The target is a DNA helicase with this sequence: MNDRETKAANAFKQRSLGRILIDFLETRRSGMSDSICLNRRGVQFWVEFKALEEWPKRASTCPMARCFEPGQIPFLRERIGWGGRGFVLAKIGTDWLLLNPMFDLFELNSRDLVEVASYAEGLDNIIQFLADLENK

The starting design is a 72-residue minibinder: MEEIYRKAIRELLKELAENPKPKLADIERLYEKYTEKMLEDAEKEGVTPGLFQSLKIFLYGYILNQLRRQEQ

Predicted structure:
Amino acid sequence: MNDRETKAANAFKQRSLGRILIDFLETRRSGMSDSICLNRRGVQFWVEFKALEEWPKRASTCPMARCFEPGQIPFLRERIGWGGRGFVLAKIGTDWLLLNPMFDLFELNSRDLVEVASYAEGLDNIIQFLADLENK
Amino acid sequence: MEEIYRKAIRELLKELAENPKPKLADIERLYEKYTEKMLEDAEKEGVTPGLFQSLKIFLYGYILNQLRRQEQ
């Protein structure tokens, strides 16, 4: 993870203490997600952190066009296809977005990213949602 | 998969525009309604149950977020 992603991941960890158990992983294979998480309901999920300093000025720009290393999205998609759970958690400026890795996020402009995000307006809301995920 | 989801949330947003004060009970109704709409398209496109569960997870989160915005 780069410095901006590390700061976002640490903010997530601090705000989720006691509600989500998180292990940050040093990559042992290409594309493996940054973290494996477990909530108190026993739900395990993968999180890939992304961080951008600001939203692009042009409406047509795709903010996440160059965010993903090869293998990062395929790793998450494979877990989901096997019945697991995987999320992209992006901090863009002061906004937090929970994004579905099954979508081609690199092709979405700012408006479309906000449209498809489940939680665009706050880390605490995202943490509550993840902490409350249930099996099945 | 993306278009199935985007179609559903666009229709959801139109419904919310017509009902600006949804309540807690509306969360479950909206989730059930729009899950059913996505299922119709998912069956036609051969989306597997595991992949469809991913769409449902995000739909539920989307509905919660939209209803929190309207409580401002």

The site combines hydrophobic side chains (Phe87, Phe103, Val116, Tyr119, Phe129), polar ones (Asn100, Ser118) and acidic ones (Asp112, Glu115, Glu121). The binder meets it with helices 1 and 3. Below, residues numbered up to 72 are the binder's, and all higher numbers are the target's.

Every structure and outcome here is computed, and none has been measured. Each step makes substitutions in the parent sequence, meaning the best design so far, and is judged against it. The parent stays the same unless a substitution is said to be kept.

Q: What does Tyr5Phe do in helix 1?

A: Predicted binding is essentially unchanged. Either ring rests against target Phe103 and Val116, so the hydroxyl seems dispensable in this parent. A salt bridge from binder Arg10 to target Glu115 also disappears, at no evident cost.

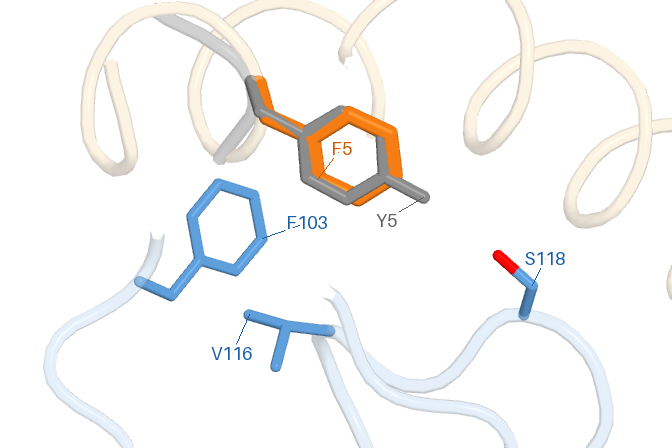
Tyr5Phe, with the old side chain gray, the new one orange, and target Phe103, Val116 and Ser118 blue. Each close-up shows one of several predicted models, with close polar atoms joined by dashes; some don't hold up in repeat predictions, and the text doesn't count them.

Q: What follows from Tyr62Ile and Arg69Ala in helix 3?

A: Predicted binding is much weaker, and the binder cannot be placed reliably. Tyr62 only grazes target Glu115, Ala117 and Ser118, while Arg69 forms a salt bridge with Glu121 that alanine cannot make. Either substitution could be responsible.

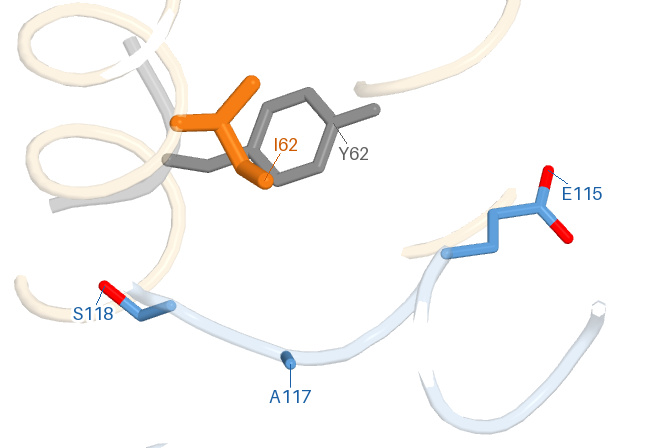
Tyr62Ile beside target Glu115, Ala117 and Ser118.

Q: How do Arg6Met in helix 1 and Ile57Leu in helix 3 fare?

A: The pair is computed to be highly unfavorable, leaving no trustworthy model of the complex. Methionine lacks the charge that pairs Arg6 with target Asp112 and Glu115. Leucine branches differently from isoleucine and may fit less well against Arg85, Phe87 and Phe129.

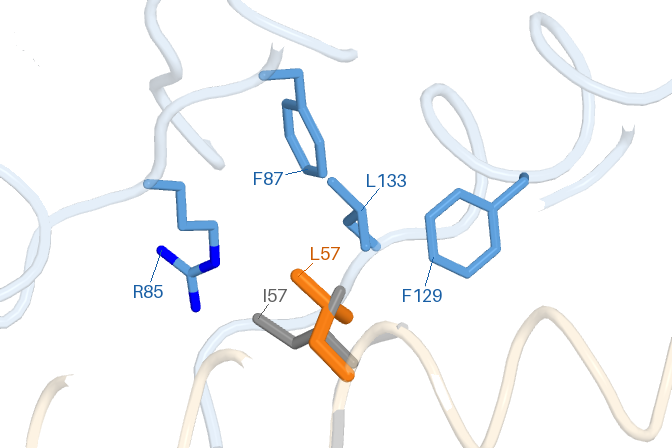
Ile57Leu with target Arg85, Phe87, Phe129 and Leu133.

Q: What about Gly61Ile with Arg68Tyr, both in helix 3?

A: Predicted binding is sharply reduced, and the binder's position becomes uncertain. Gly61 lies just within reach of target Ser118, Tyr119 and Phe129, where isoleucine may be too bulky. Replacing Arg68, which leans on Asn125, could also contribute.

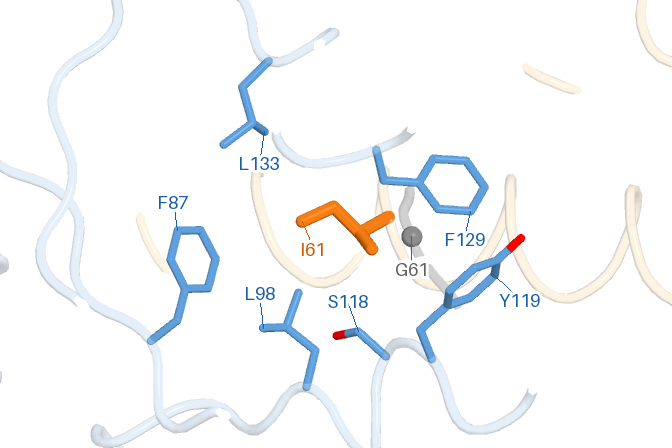
Gly61Ile among target residues including Ser118, Tyr119 and Phe129.

Q: What happens with Ser54Arg and Phe58Leu in helix 3?

A: Predicted binding is far weaker, with no dependable bound arrangement. In the parent sequence, Ser54 hydrogen-bonds to target Asn100, and Phe58 nestles against Phe87, Leu98, Leu99 and Asn100. Arginine may crowd the first spot, and leucine lacks a flat ring for the second.

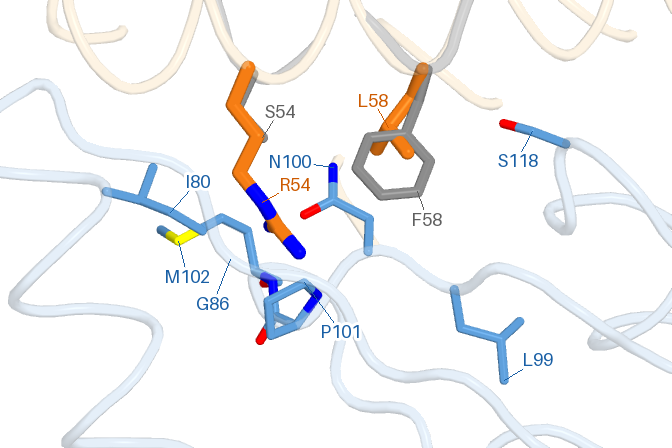
Ser54Arg and Phe58Leu, overlaid on the parent's pose, near target Ile80, Leu99 and Asn100.

Q: And Glu2Asp in helix 1 with Phe58Glu in helix 3?

A: This step is computed to be very unfavorable, and no credible complex emerges. Aspartate shortens a side chain that lies against target Phe103. The likelier problem is putting a charge into the largely hydrophobic surroundings of Phe58, though the two effects are not separated.

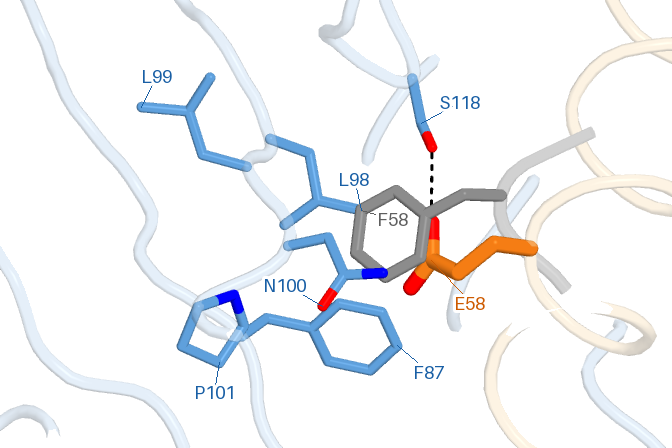
Phe58Glu with target Phe87, Leu98, Leu99 and Asn100.

Q: What do Tyr60Glu and Gly61Ala do in helix 3?

A: Predicted binding is improved, and both substitutions are kept. Where Tyr60 only brushes target Phe129, Glu60 lies against it and forms a salt bridge with Lys136. Ala61 settles onto Tyr119 and Phe129, and binder Leu64 now reaches Phe129 too. A methyl group plausibly fills a gap too small for isoleucine, but either substitution could supply the gain.

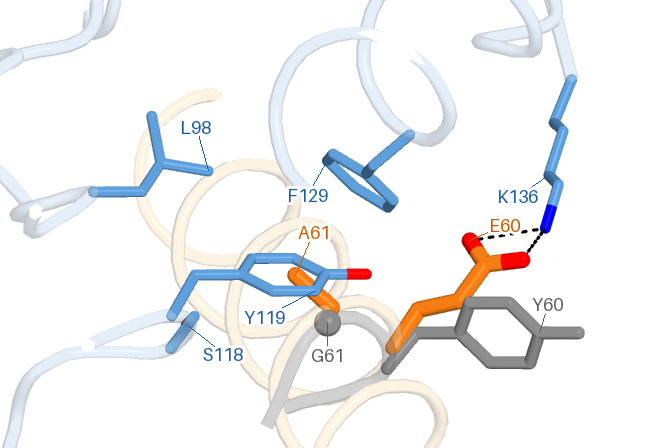
Tyr60Glu and Gly61Ala with target Tyr119, Phe129 and Lys136.

Q: How does Asn65Val, further along helix 3, compare?

A: Predicted binding is greatly reduced. In this parent, Asn65 hydrogen-bonds to the backbone of target Ser118 and rests on Tyr119. Valine cannot make that bond and hardly reaches Tyr119, suggesting that a polar group belongs here. A new contact between binder Arg68 and Gln128 does not compensate.

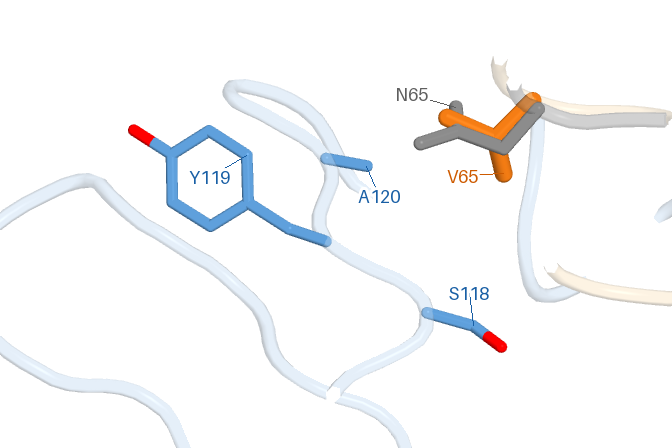
Asn65Val beside target Ser118, Tyr119 and Ala120.

Q: What comes of Arg6Asn with Ala61Arg?

A: The combination is computed to be strongly unfavorable, and the binder finds no reliable placement. Asparagine cannot keep the salt bridge from Arg6 to target Asp112, and arginine probably overfills the space alanine occupies against Tyr119 and Phe129.

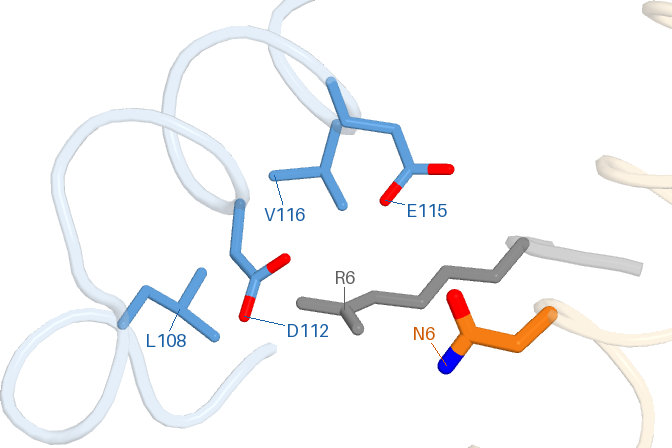
Arg6Asn, overlaid on the parent's pose, near target Asp112, Glu115 and Val116.

Q: What if Tyr5Phe is combined with Ala61Gly?

A: Predicted binding is much weaker. Phe5 still meets target Phe103 and Val116 but lacks the hydrogen bond to Ser118 that Tyr5 makes in this parent. Gly61 barely reaches Tyr119 and Phe129, and binder Leu64 loses Phe129. Since Tyr5Phe was neutral earlier, the missing methyl is the likelier cause, although the hydroxyl may now matter.

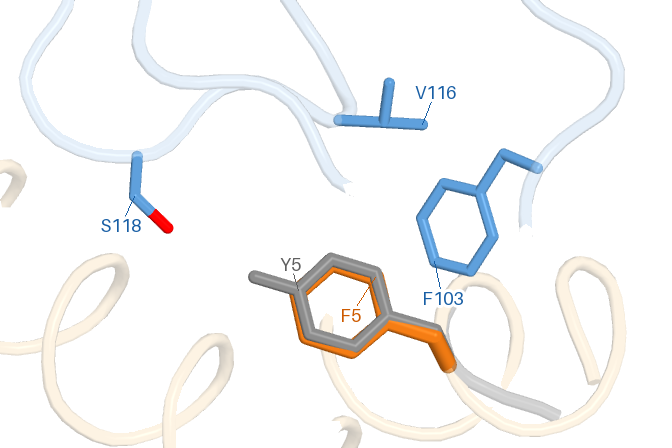
Tyr5Phe with target Phe103, Val116 and Ser118.

Q: What does Glu60Ile do alone?

A: Predicted binding is reduced. Isoleucine still touches target Phe129, but the salt bridge to Lys136 goes, as does the contact between binder Leu64 and Phe129. Glutamate appears to offer something that hydrophobic contact alone does not.

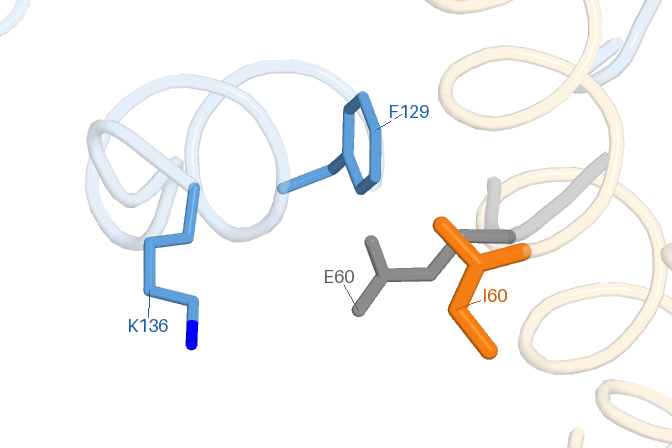
Glu60Ile beside target Phe129 and Lys136.

Q: How about Glu60Asp with Ala61Gly?

A: Together they are computed to be very unfavorable. Aspartate keeps the charge but seems too short, missing target Lys136 and only skimming Phe129. Glycine trades alanine's packing for a backbone hydrogen bond to Tyr119, and it also tends to destabilize helices.

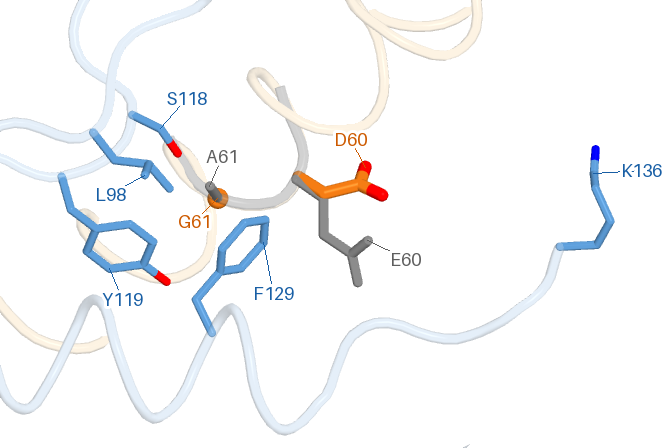
Glu60Asp and Ala61Gly with target Tyr119, Phe129 and Lys136.

Q: What is the effect of Gln53Tyr, early in helix 3?

A: Predicted binding is far weaker, and the complex cannot be modelled with confidence. Gln53 makes only glancing contact with target Gly83 and Arg85, so its contacts do not explain the loss. There may be no room for a ring.

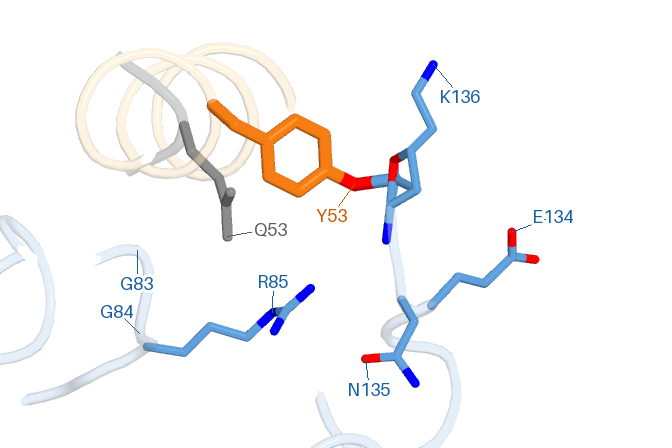
Gln53Tyr near target Gly83, Gly84 and Arg85.

Q: What do the neighboring substitutions Ser54Thr and Leu55Lys do?

A: Predicted binding is severely reduced, with no convincing placement of the binder. Threonine's extra methyl may disturb the hydrogen bond to target Asn100, while lysine brings a charge where Leu55 covers the ring of Phe103.

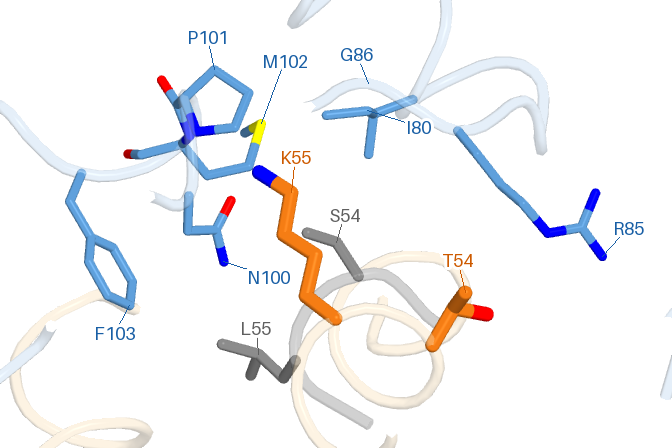
Ser54Thr and Leu55Lys, overlaid on the parent's pose, near target Asn100, Met102 and Phe103.

Q: How do Glu60Lys and Ala61Ser fare?

A: This step is computed to be highly unfavorable. Lys60 holds no lasting contact, perhaps because target Lys136 repels it. Ser61 stays against Tyr119 and Phe129 and hydrogen-bonds to Ser118, but binder Phe58 loses its backbone hydrogen bond to Ser118, and Leu64 parts from Phe129.

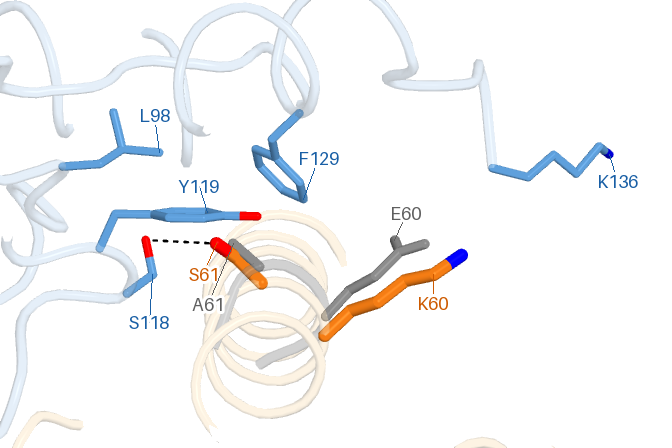
Glu60Lys and Ala61Ser with target Ser118, Tyr119, Phe129 and Lys136.

Q: What does Phe58Leu do by itself?

A: Predicted binding is much weaker, and the bound arrangement is uncertain. This substitution alone can therefore cause a loss like that seen alongside Ser54Arg. Hydrophobicity is apparently not enough against target Phe87, Leu98, Leu99 and Asn100, where shape may matter more.

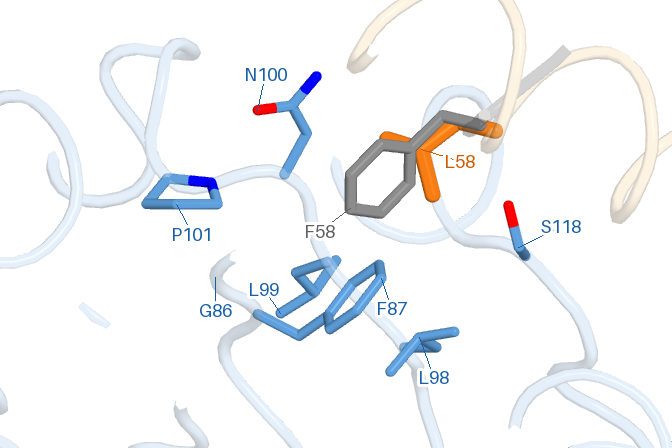
Phe58Leu among target Phe87, Leu98, Leu99 and Asn100.

Q: What happens with Arg69Lys, near the end of helix 3?

A: Predicted binding is stronger, and Lys69 is kept. Arg69 forms a salt bridge with target Glu121, whereas lysine retains the charge but only grazes that residue. The contacts do not account for the gain.

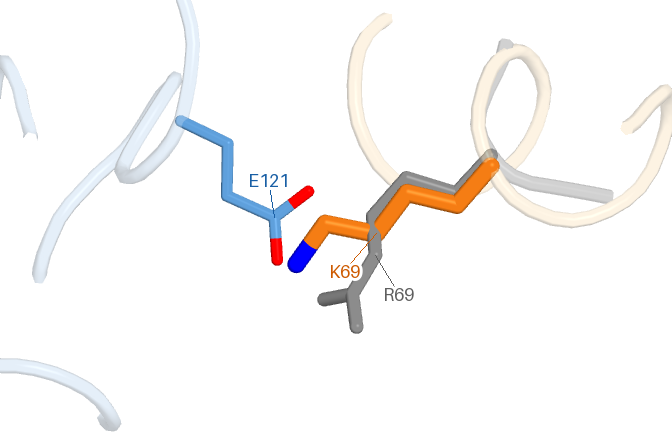
Arg69Lys beside target Glu121.

Q: What follows from Phe58His with Asn65Ser?

A: The pair is computed to be favorable, and both are kept. His58 gives up target Leu98 and Leu99, stays against Phe87 and Asn100, and hydrogen-bonds to Ser118. Unlike leucine or glutamate, it preserves a flat ring, which may be why it fits. Ser65 remains on Tyr119 and hydrogen-bonds to the backbone of Ala120. Binder Gln53 and Tyr62 also gain hydrogen bonds to the target backbone, at Gly83 and Ser118 respectively. Neither substitution can be credited alone.

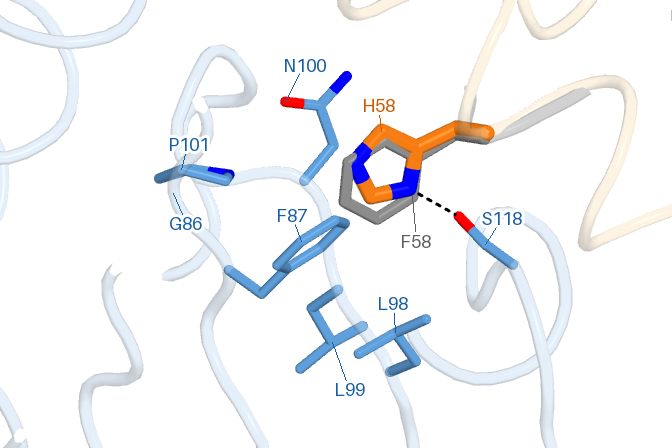
Phe58His with target Phe87, Asn100 and Ser118.

Q: What do Arg6Gln and Arg68Val do?

A: Predicted binding is greatly reduced. Gln6 still touches target Val116 but forfeits the salt bridges to Asp112 and Glu115. Valine loses the hydrogen bond from Arg68 to Asn125 and scarcely reaches Glu121. Lost charge or reach at either position could explain the result.

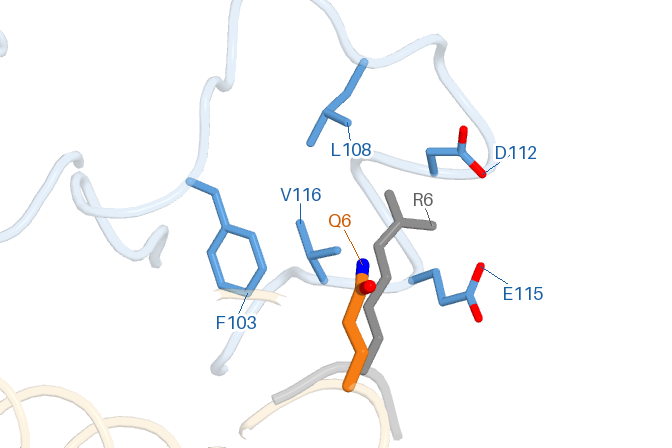
Arg6Gln near target Asp112, Glu115 and Val116.

The best design carries Phe58His, Tyr60Glu, Gly61Ala, Asn65Ser and Arg69Lys. Its interface is modelled with confidence, and its predicted binding is far stronger than that of the starting design.

Its sequence is: MEEIYRKAIRELLKELAENPKPKLADIERLYEKYTEKMLEDAEKEGVTPGLFQSLKIHLEAYILSQLRKQEQ

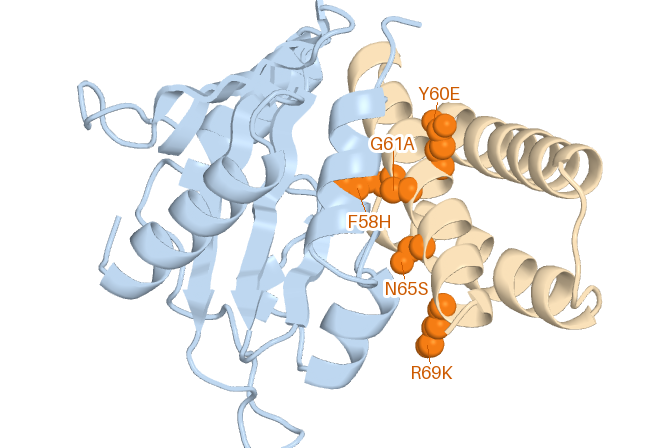
The final complex, with the target pale blue, the binder pale orange, and side chains that differ from the start as orange spheres.

Against this target, the predictions favor a closely fitted helix 3. That means a flat ring at binder position 58 against target Phe87 and Asn100, glutamate at 60 beside Phe129, and alanine at 61 against Tyr119 and Phe129. The salt bridge from Glu60 to Lys136 is absent from the final model, so it may not be the whole reason for that preference. Position 65 suits a small hydrogen-bonding side chain, with Ser65 and His58 the best pairing tried, and lysine is preferred to arginine at 69.

On evidence from paired substitutions only, the predictions also favor retaining Arg6 opposite target Asp112 and Glu115, Ser54 at Asn100, hydrophobic Leu55 and Ile57, and Arg68 at Asn125. They disfavor tyrosine at 53, leucine at 58, isoleucine at 60 and valine at 65. Probably also best avoided are an acid at 58, a shorter or positive side chain at 60, and either glycine or a bulky residue at 61.